The target was acyl-coenzyme A thioesterase THEM4 from Chloroflexota.

Target sequence: MDLNDTTDYQRCFACGQHNPSSLKMTFRTEENTVVSDFRPREEHQGFPGVIHGGIIATALDEGLNRASVLADKPTWTMTGRLDIRYRRYVPYGPLLRVRASLVSRRGRMVQASGKLTLAEDESVVLAEAQGTFMALTPELLDTMMQEYPGMRAFFESEEN

Starting minibinder, 94 residues: SEREELTPARRELRAILREMFRNAGDPGRLQELAERAREIIARVAAKFDDESLRRYVRILENAQKEAAETGDTDEFLLVLLRTLFMATMTLKNL

Predicted structure:
């Protein structure tokens, strides 16, 4: 994402391009998956040389949430549940890949799954996740717009 | 030159997104805005042969049909807002 985005959206911890602490993830669609290649910075480490588990959770949460775009009726969702299996240490340094898929959508409940791998070799599975996400309702979106000025600015920004 | 054309397209889509928000209760206006957005997204999708953008065009088409059939303007708005947001982000990544 470039300098033409809104300031409030750019603050996302996973995809925000104007958040210094963000993973700065960007996403593309490949067939029936969403994919992000990203490289955590030294500030995202837990043990020296290893990416913190909470950072891995952030990346997987964002990816699984983004899988909702694969549905016939994508809406904003909020994370209800995120289950992560940490398979291997995630090294600091290499380019990583999150790949996520839509599992199902029943009403406002969206289920998704995904994996964290090395970008160069997807057979190296570092972590996997499954999650349940709840689609926003018109009433809740309206409430958020009224109670959170940043949400209104998010939708109404002009210069990007 | 090709990337220079993406900036005006992104700006136009964001302007449409703002108008959708301002016209949340007007299904006729939302249909017009959706059609304008589809034209922009389809043009860029064809120029860059982008699968995500083609998917967004189909999503908008289906949303317009469903809204016309059901009269559910609120659900229509939610789909429009999310889809246009994703389209503007995709344009930034091209």
């Amino acid at each position: 994402m470039d300098l033409n985005d809104t300031t409030d959206y750019q603050r996302c911890f996973a995809c925000g391009q104007h958040n210094p602490s963000s993973l700065k993830m960007t996403f593309r669609t490949e067939e029936n998956t969403v994919v992000s290649d990203f490289r955590p910075r030294e500030e995202h480490q837990g043990f020296p040389g290893v990416i913190h588990g909470g950072i891995i959770a952030t990346a997987l949460d964002e990816g699984l949430n983004r899988a909702s775009v694969l549905a016939d009726k994508p809406t904003w969702t909020m994370t209800g549940r995120l289950d992560i299996r940490y398979r291997r240490y995630v090294p600091y340094g290499p380019l990583l890949r999150v790949r996520a898929s839509l599992v199902s959508r029943r009403g406002r409940m969206v289920q998704a799954s995904g994996k964290l791998t090395l970008a160069e070799d997807e057979s190296v599975v570092l972590a996997e996740a499954q999650g349940t996400f709840m689609a926003l309702t018109p009433e809740l979106l309206d409430t958020m717009m009224q109670e959170y000025p940043g949400m209104r600015a998010f939708f109404e920004s002009e210069e990007n | 030159s090709e990337r220079e054309e993406l900036t005006p397209a992104r700006r136009e889509l964001r302007a449409i997104l703002r108008e959708m928000f301002r016209n949340a209760g007007d299904p006729g206006r939302l249909q017009e805005l959706a059609e304008r957005a589809r034209e922009i997204i389809a043009r860029v999708a064809a120029k860059f042969d982008d699968e995500s953008l083609r998917r967004y065009v189909r999503i908008l088409e289906n949303a317009q049909k469903e809204a016309a059939e059901t009269g559910d303007t609120d659900e229509f708005l939610l789909v429009l807002l999310r889809t246009l947001f994703m389209a503007t982000m995709t344009l930034k990544n091209l």

All structures and binding outcomes here were computed rather than measured, so experiments might show something different.

## Step 1: Arg10Ala/Leu17Met/Asp74Leu

The affinity prediction for Arg10Ala/Leu17Met/Asp74Leu was a decline from the starting design, which remained the incumbent. In binder helix 1, Arg10 and Leu17 had only grazed target Asn160 and Phe155, respectively, while Asp74 in helix 4 had rested against target Pro138. The variant could not be placed reliably on the target, leaving the responsible mutation unclear.

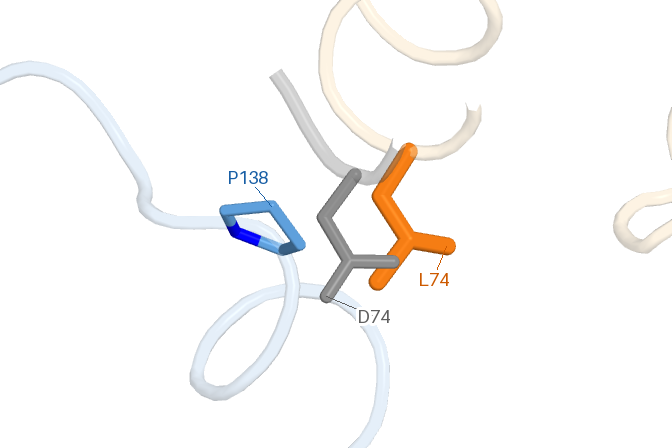
Asp74Leu beside target Pro138, with the old side chain gray, the new one orange and target residues blue. Dashes in these pictures mark polar contacts in a single prediction; the discussion ignores those that don't recur across predictions.

## Step 2: Glu66Asn/Asp74Ser/Met89Ile

The predicted effect of Glu66Asn/Asp74Ser/Met89Ile on binding was detrimental. Glu66 in helix 3 had formed a salt bridge with target Lys73, which neutral asparagine cannot reproduce. Serine also removed the charge beside target Pro138, whereas Met89 had no regular partner. Either lost acid may have mattered, but no dependable complex emerged.

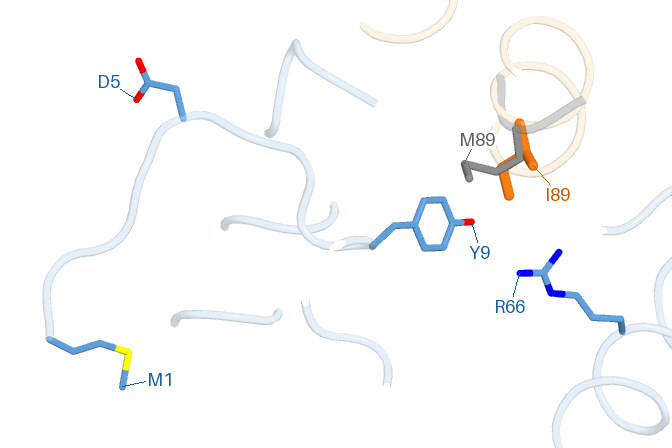
Met89Ile with target Met1, Asp5, Tyr9 and Arg66.

## Step 3: Ile59Met/Glu75Asp/Arg82Gln

Engineered into the incumbent, Ile59Met/Glu75Asp/Arg82Gln loosened modelled binding. Ile59 in helix 3 had leaned on target Pro74. In helix 4, Glu75 had paired with target Lys73, and Arg82 had lain along target Pro74, Thr75 and Trp76. All three mutations thus faced one target loop and may have spoiled the fit to it, although the variant's placement was uncertain.

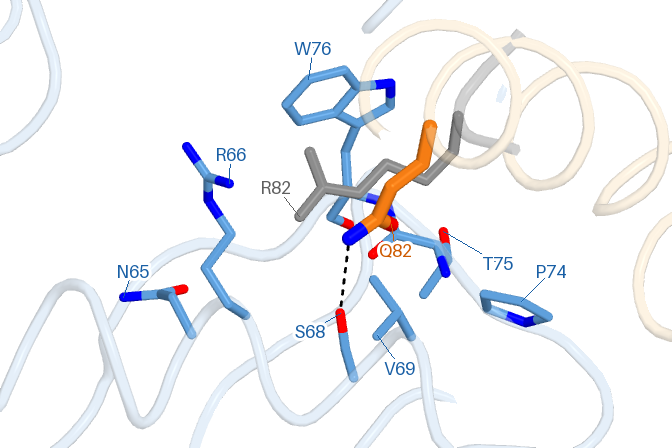
Arg82Gln amid target residues including Arg66, Pro74, Thr75 and Trp76.

## Step 4: Arg18Glu/Ile59Leu/Val79Lys

Arg18Glu/Ile59Leu/Val79Lys rendered the binder less potent than the incumbent in the prediction, with no trustworthy binding geometry. Arg18 in helix 1 had made a salt bridge with target Glu158, and Val79 in helix 4 had touched target Lys73. Both replacements risked putting like charges together, a plausible cost that could not be separated from reshaping binder Ile59.

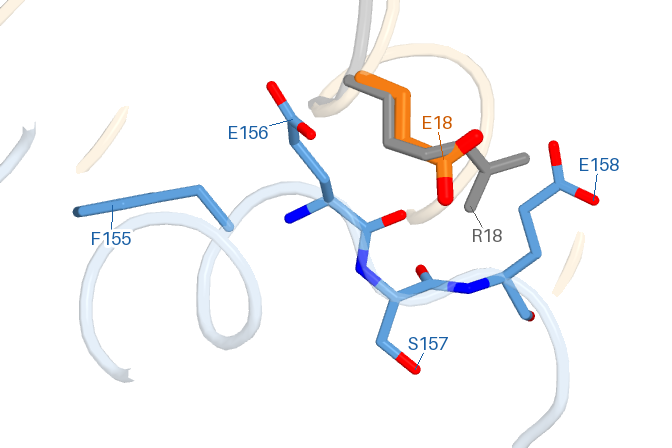
Arg18Glu, laid onto the earlier design's pose, with target Phe155 through Glu158.

## Step 5: Asp74Gln

With Asp74Gln alone, predicted affinity was lowered relative to the incumbent, still the starting design. Glutamine put a longer, neutral side chain where aspartate had met target Pro138. Either charge or size apparently mattered, but there was no reliable structure to distinguish them.

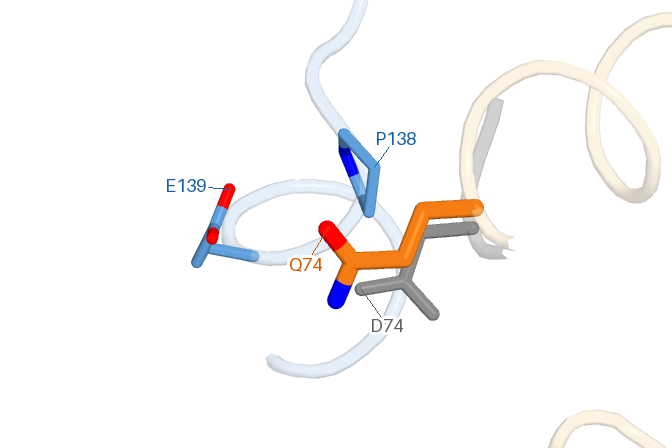
Asp74Gln with target Pro138 and Glu139.

## Step 6: Met20Ile/Leu78Met

When Met20Ile/Leu78Met was made, predicted binding improved greatly, and this variant became the incumbent. Leu78 in helix 4 had contacted target Thr137, Pro138 and Leu141; methionine kept these and also reached Leu136. Its longer, flexible chain probably suited this largely nonpolar patch. Binder position 20 made no lasting target contact before or after, though an indirect contribution remained possible.

Elsewhere, binder Arg55 gained hydrogen bonds to the backbone of target Val69 and Ala71, and binder Leu77 settled against target Pro138. Binder Ser52 lost its bond to the target Thr29 backbone, and binder Asn93 left target Thr26.

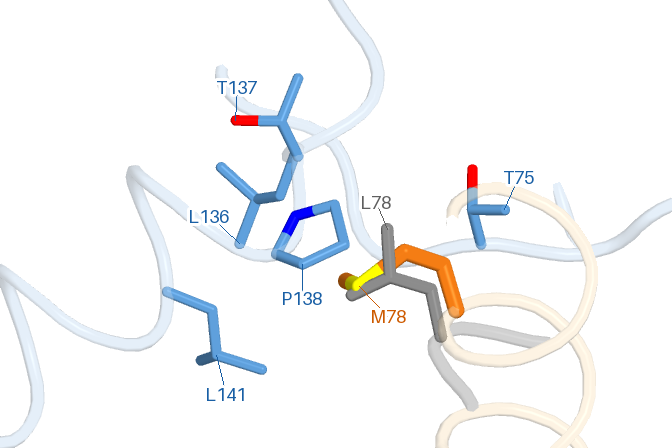
Leu78Met with target Thr75, Leu136, Thr137, Pro138 and Leu141.

## Step 7: Asp74Gln/Lys92Ser

The affinity prediction for Asp74Gln/Lys92Ser was a steep decline from the incumbent. Gln74 still touched target Pro138, and binder position 92 had no steady partner either way. However, binder Leu77 left Pro138, and binder Arg55 traded its new backbone bonds for one to target Glu31. Since Asp74Gln had already hurt alone, it was the likelier cause.

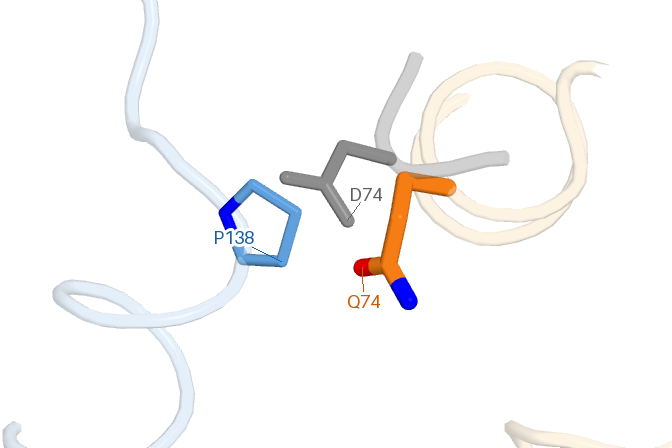
Asp74Gln against target Pro138.

## Step 8: Arg82Asn

The computed effect of Arg82Asn on binding was severely detrimental. Binder Arg82 had sat near target Arg66, so removing its positive charge might have looked helpful. Yet the variant had no well-defined bound arrangement. Short asparagine probably could not cover target Pro74, Thr75 and Trp76 as arginine had, suggesting that this packing outweighed any repulsion.

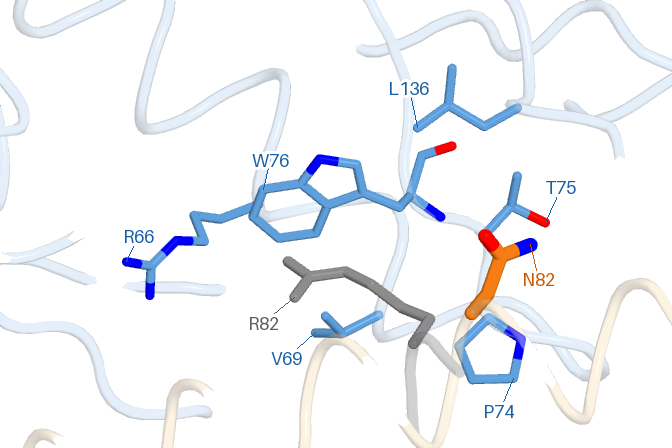
Arg82Asn with target Arg66, Val69, Pro74, Thr75, Trp76 and Leu136.

## Step 9: Arg10Tyr/Arg14Val/Phe85Tyr

Built into the incumbent, Arg10Tyr/Arg14Val/Phe85Tyr sharply loosened predicted binding. Tyr10 found target Thr7, while Val14 lost arginine's light touch on the target's C-terminal region. In helix 4, Tyr85 kept the ring contacts with target Trp76 and Phe154 and added a hydrogen bond to target Gln10. The binder also shifted, so the added contacts may have come at the expense of overall fit.

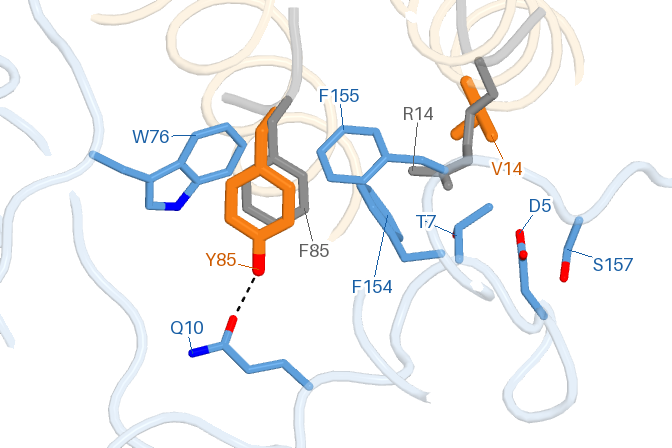
Arg14Val and Phe85Tyr with target residues including Gln10, Trp76, Phe154 and Phe155.

## Step 10: Arg14Leu/Val79Glu/Arg82His

Arg14Leu/Val79Glu/Arg82His was predicted to render the binder far less potent than the incumbent. Glutamate might have paired with target Lys73, which Val79 had touched, but no credible complex supported that. Losing binder Arg82's long reach along the target loop fitted step 8, although the other mutations could also have contributed.

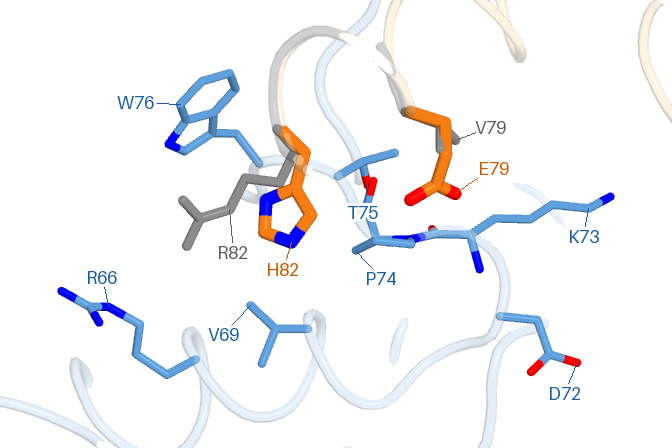
Arg82His and Val79Glu, laid onto the earlier design's pose, with target residues including Arg66, Lys73 and Trp76.

## Step 11: Glu75Met

With Glu75Met, predicted affinity was raised, and the mutation joined the incumbent. Glu75 had both packed against target Lys73 and formed a salt bridge with it, whereas methionine merely brushed target Thr75, Arg105, Gly107 and Arg108. These contacts did not readily explain the gain. One possibility was that the salt bridge had not repaid the cost of stripping water from glutamate.

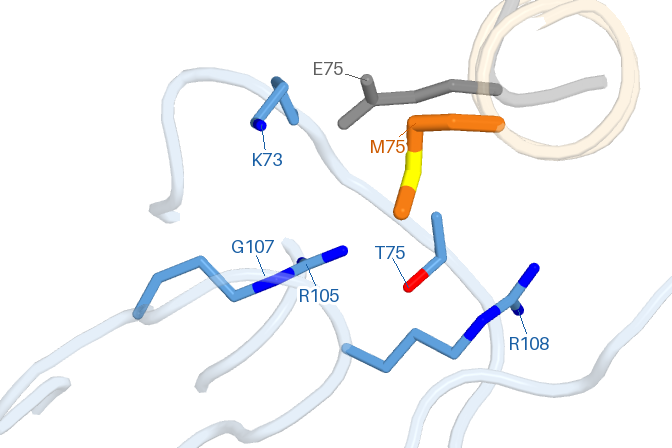
Glu75Met with target Lys73, Thr75, Arg105, Gly107 and Arg108.

## Step 12: Arg10Glu/Phe21Tyr

When Arg10Glu/Phe21Tyr was made, modelled binding was badly compromised. Glu10 lost the hydrogen bond that the incumbent's Arg10 made to the backbone of target Asn160. Also in helix 1, Tyr21 kept phenylalanine's contacts with target Met145 and Phe155, but exchanged packing against Leu141 for a hydrogen bond to Asp142. Binder Arg55 again let go of target Val69 and Ala71. An acid near the target's acidic tail, or a hydroxyl in a greasy patch, could have been responsible.

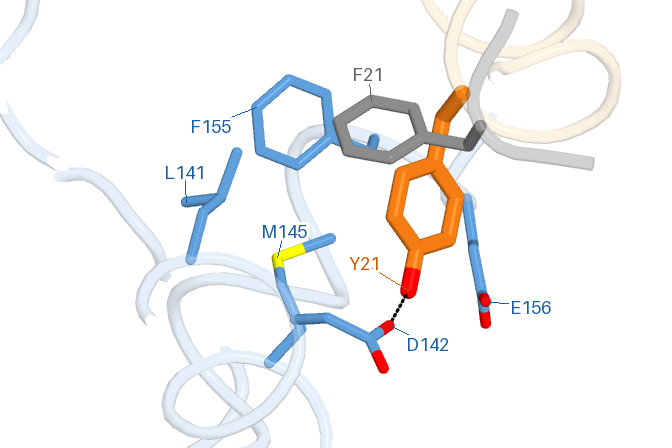
Phe21Tyr with target Leu141, Asp142, Met145, Phe155 and Glu156.

## Step 13: Leu17Phe/Phe21Leu/Asp50Asn

The affinity prediction for Leu17Phe/Phe21Leu/Asp50Asn was an improvement over the incumbent, and all three mutations were carried forward. Phe17 packed against target Phe155, which leucine had only skimmed, while the smaller Leu21 made just glancing contact with target Leu141, Phe155 and Glu156. Binder Met75 now rested on target Arg108, and loop position 50 still had no regular partner. Moving the aromatic ring one turn along helix 1 may have suited target Phe155, but no mutation was tested separately.

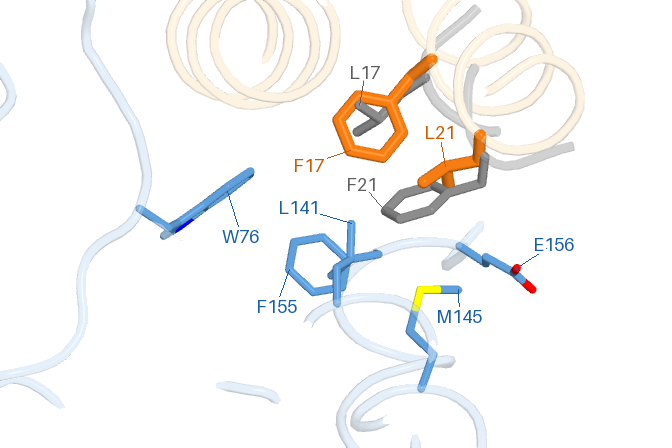
Phe21Leu and Leu17Phe with target Trp76, Leu141, Met145, Phe155 and Glu156.

## Step 14: Arg14Glu/Met78Leu/Phe85Leu

The predicted effect of Arg14Glu/Met78Leu/Phe85Leu on binding was strongly detrimental. Glu14 lost arginine's hydrogen bond to the target Ser157 backbone and its contact with Asn160. Leu78 picked up target Thr75 but lost Thr137 and Leu141, and Leu85 held target Trp76 without reaching Phe154. The binder moved on the target, perhaps because several anchors had been weakened together.

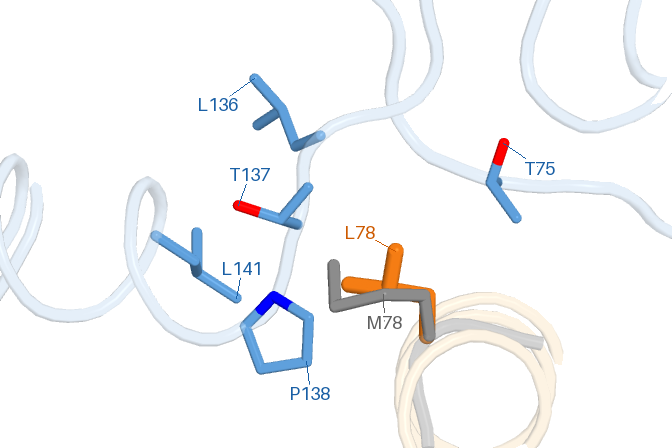
Met78Leu with target Thr75, Leu136, Thr137, Pro138 and Leu141.

## Step 15: Met86Arg

Introduced into the incumbent, Met86Arg greatly loosened computed binding. Met86 in helix 4 had covered target Val69 and Pro74, whereas arginine found no stable contact. Binder Arg55 also lost its bond to target Ala71, and binder Met75 left target Arg108. A charged group was probably a poor match for this nonpolar spot.

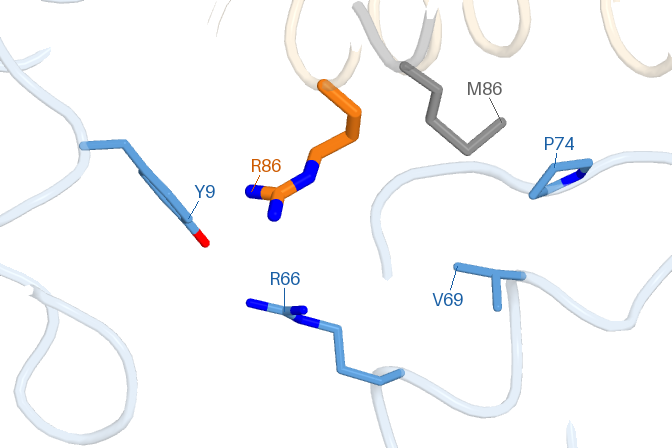
Met86Arg with target Tyr9, Arg66, Val69 and Pro74.

## Step 16: Asp74Glu/Thr83Val

Asp74Glu/Thr83Val left the binder about as potent as the incumbent in the prediction, and it was not adopted. Glu74 kept the contact with target Pro138, and Val83 in helix 4 packed against target Pro74, which threonine had scarcely reached. Tolerance of glutamate, unlike glutamine, suggested that binder position 74 preferred a negative charge, though the two mutations might have offset each other.

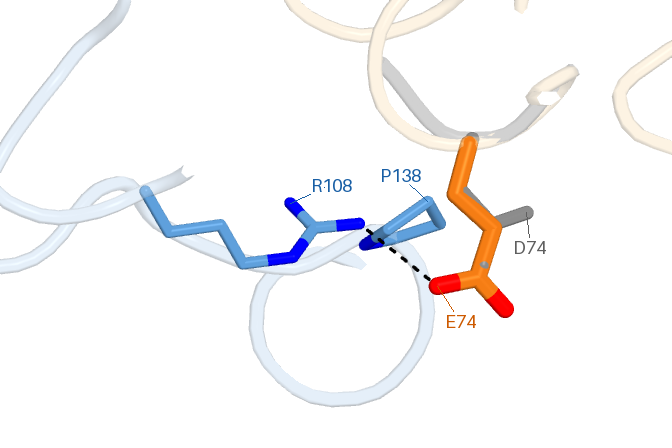
Asp74Glu with target Arg108 and Pro138.

## What the predictions favored

The best design came from step 13 and carried Leu17Phe/Met20Ile/Phe21Leu/Asp50Asn/Glu75Met/Leu78Met. It was predicted to bind far better than the start, through a confidently modelled interface.

Final sequence: SEREELTPARRELRAIFREILRNAGDPGRLQELAERAREIIARVAAKFDNESLRRYVRILENAQKEAAETGDTDMFLMVLLRTLFMATMTLKNL

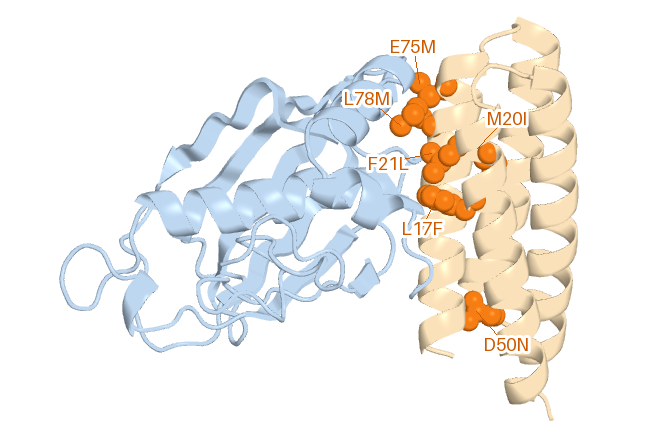
The final complex, with the target pale blue, the binder pale orange and side chains that differ from the start as orange spheres.

Binder helix 4 carried most of the interface. The predictions favored flexible, nonpolar Met78 against the target patch from Leu136 to Leu141, long Arg82 along target Pro74 to Trp76, aromatic Phe85 against target Trp76 and Phe154, and nonpolar Met86 over target Val69 and Pro74. They also preferred an acid at binder position 74 and methionine over glutamate at 75.

In helix 3, the favored design had Arg55 bonding to the backbone of target Val69 and Ala71, Ile59 against target Pro74, and Glu66 paired with target Lys73. In helix 1, aromatic Phe17 met target Phe155, while Arg10 and Arg14 bonded to the backbone of the target's acidic tail.

Single mutations argued most clearly against glutamine at binder position 74, a short amide at 82 and a positive charge at 86. Less directly, combined mutations argued against acids at binder positions 10, 14 and 18, either charge at 79, and tyrosine at 21 or 85, even when it added a hydrogen bond.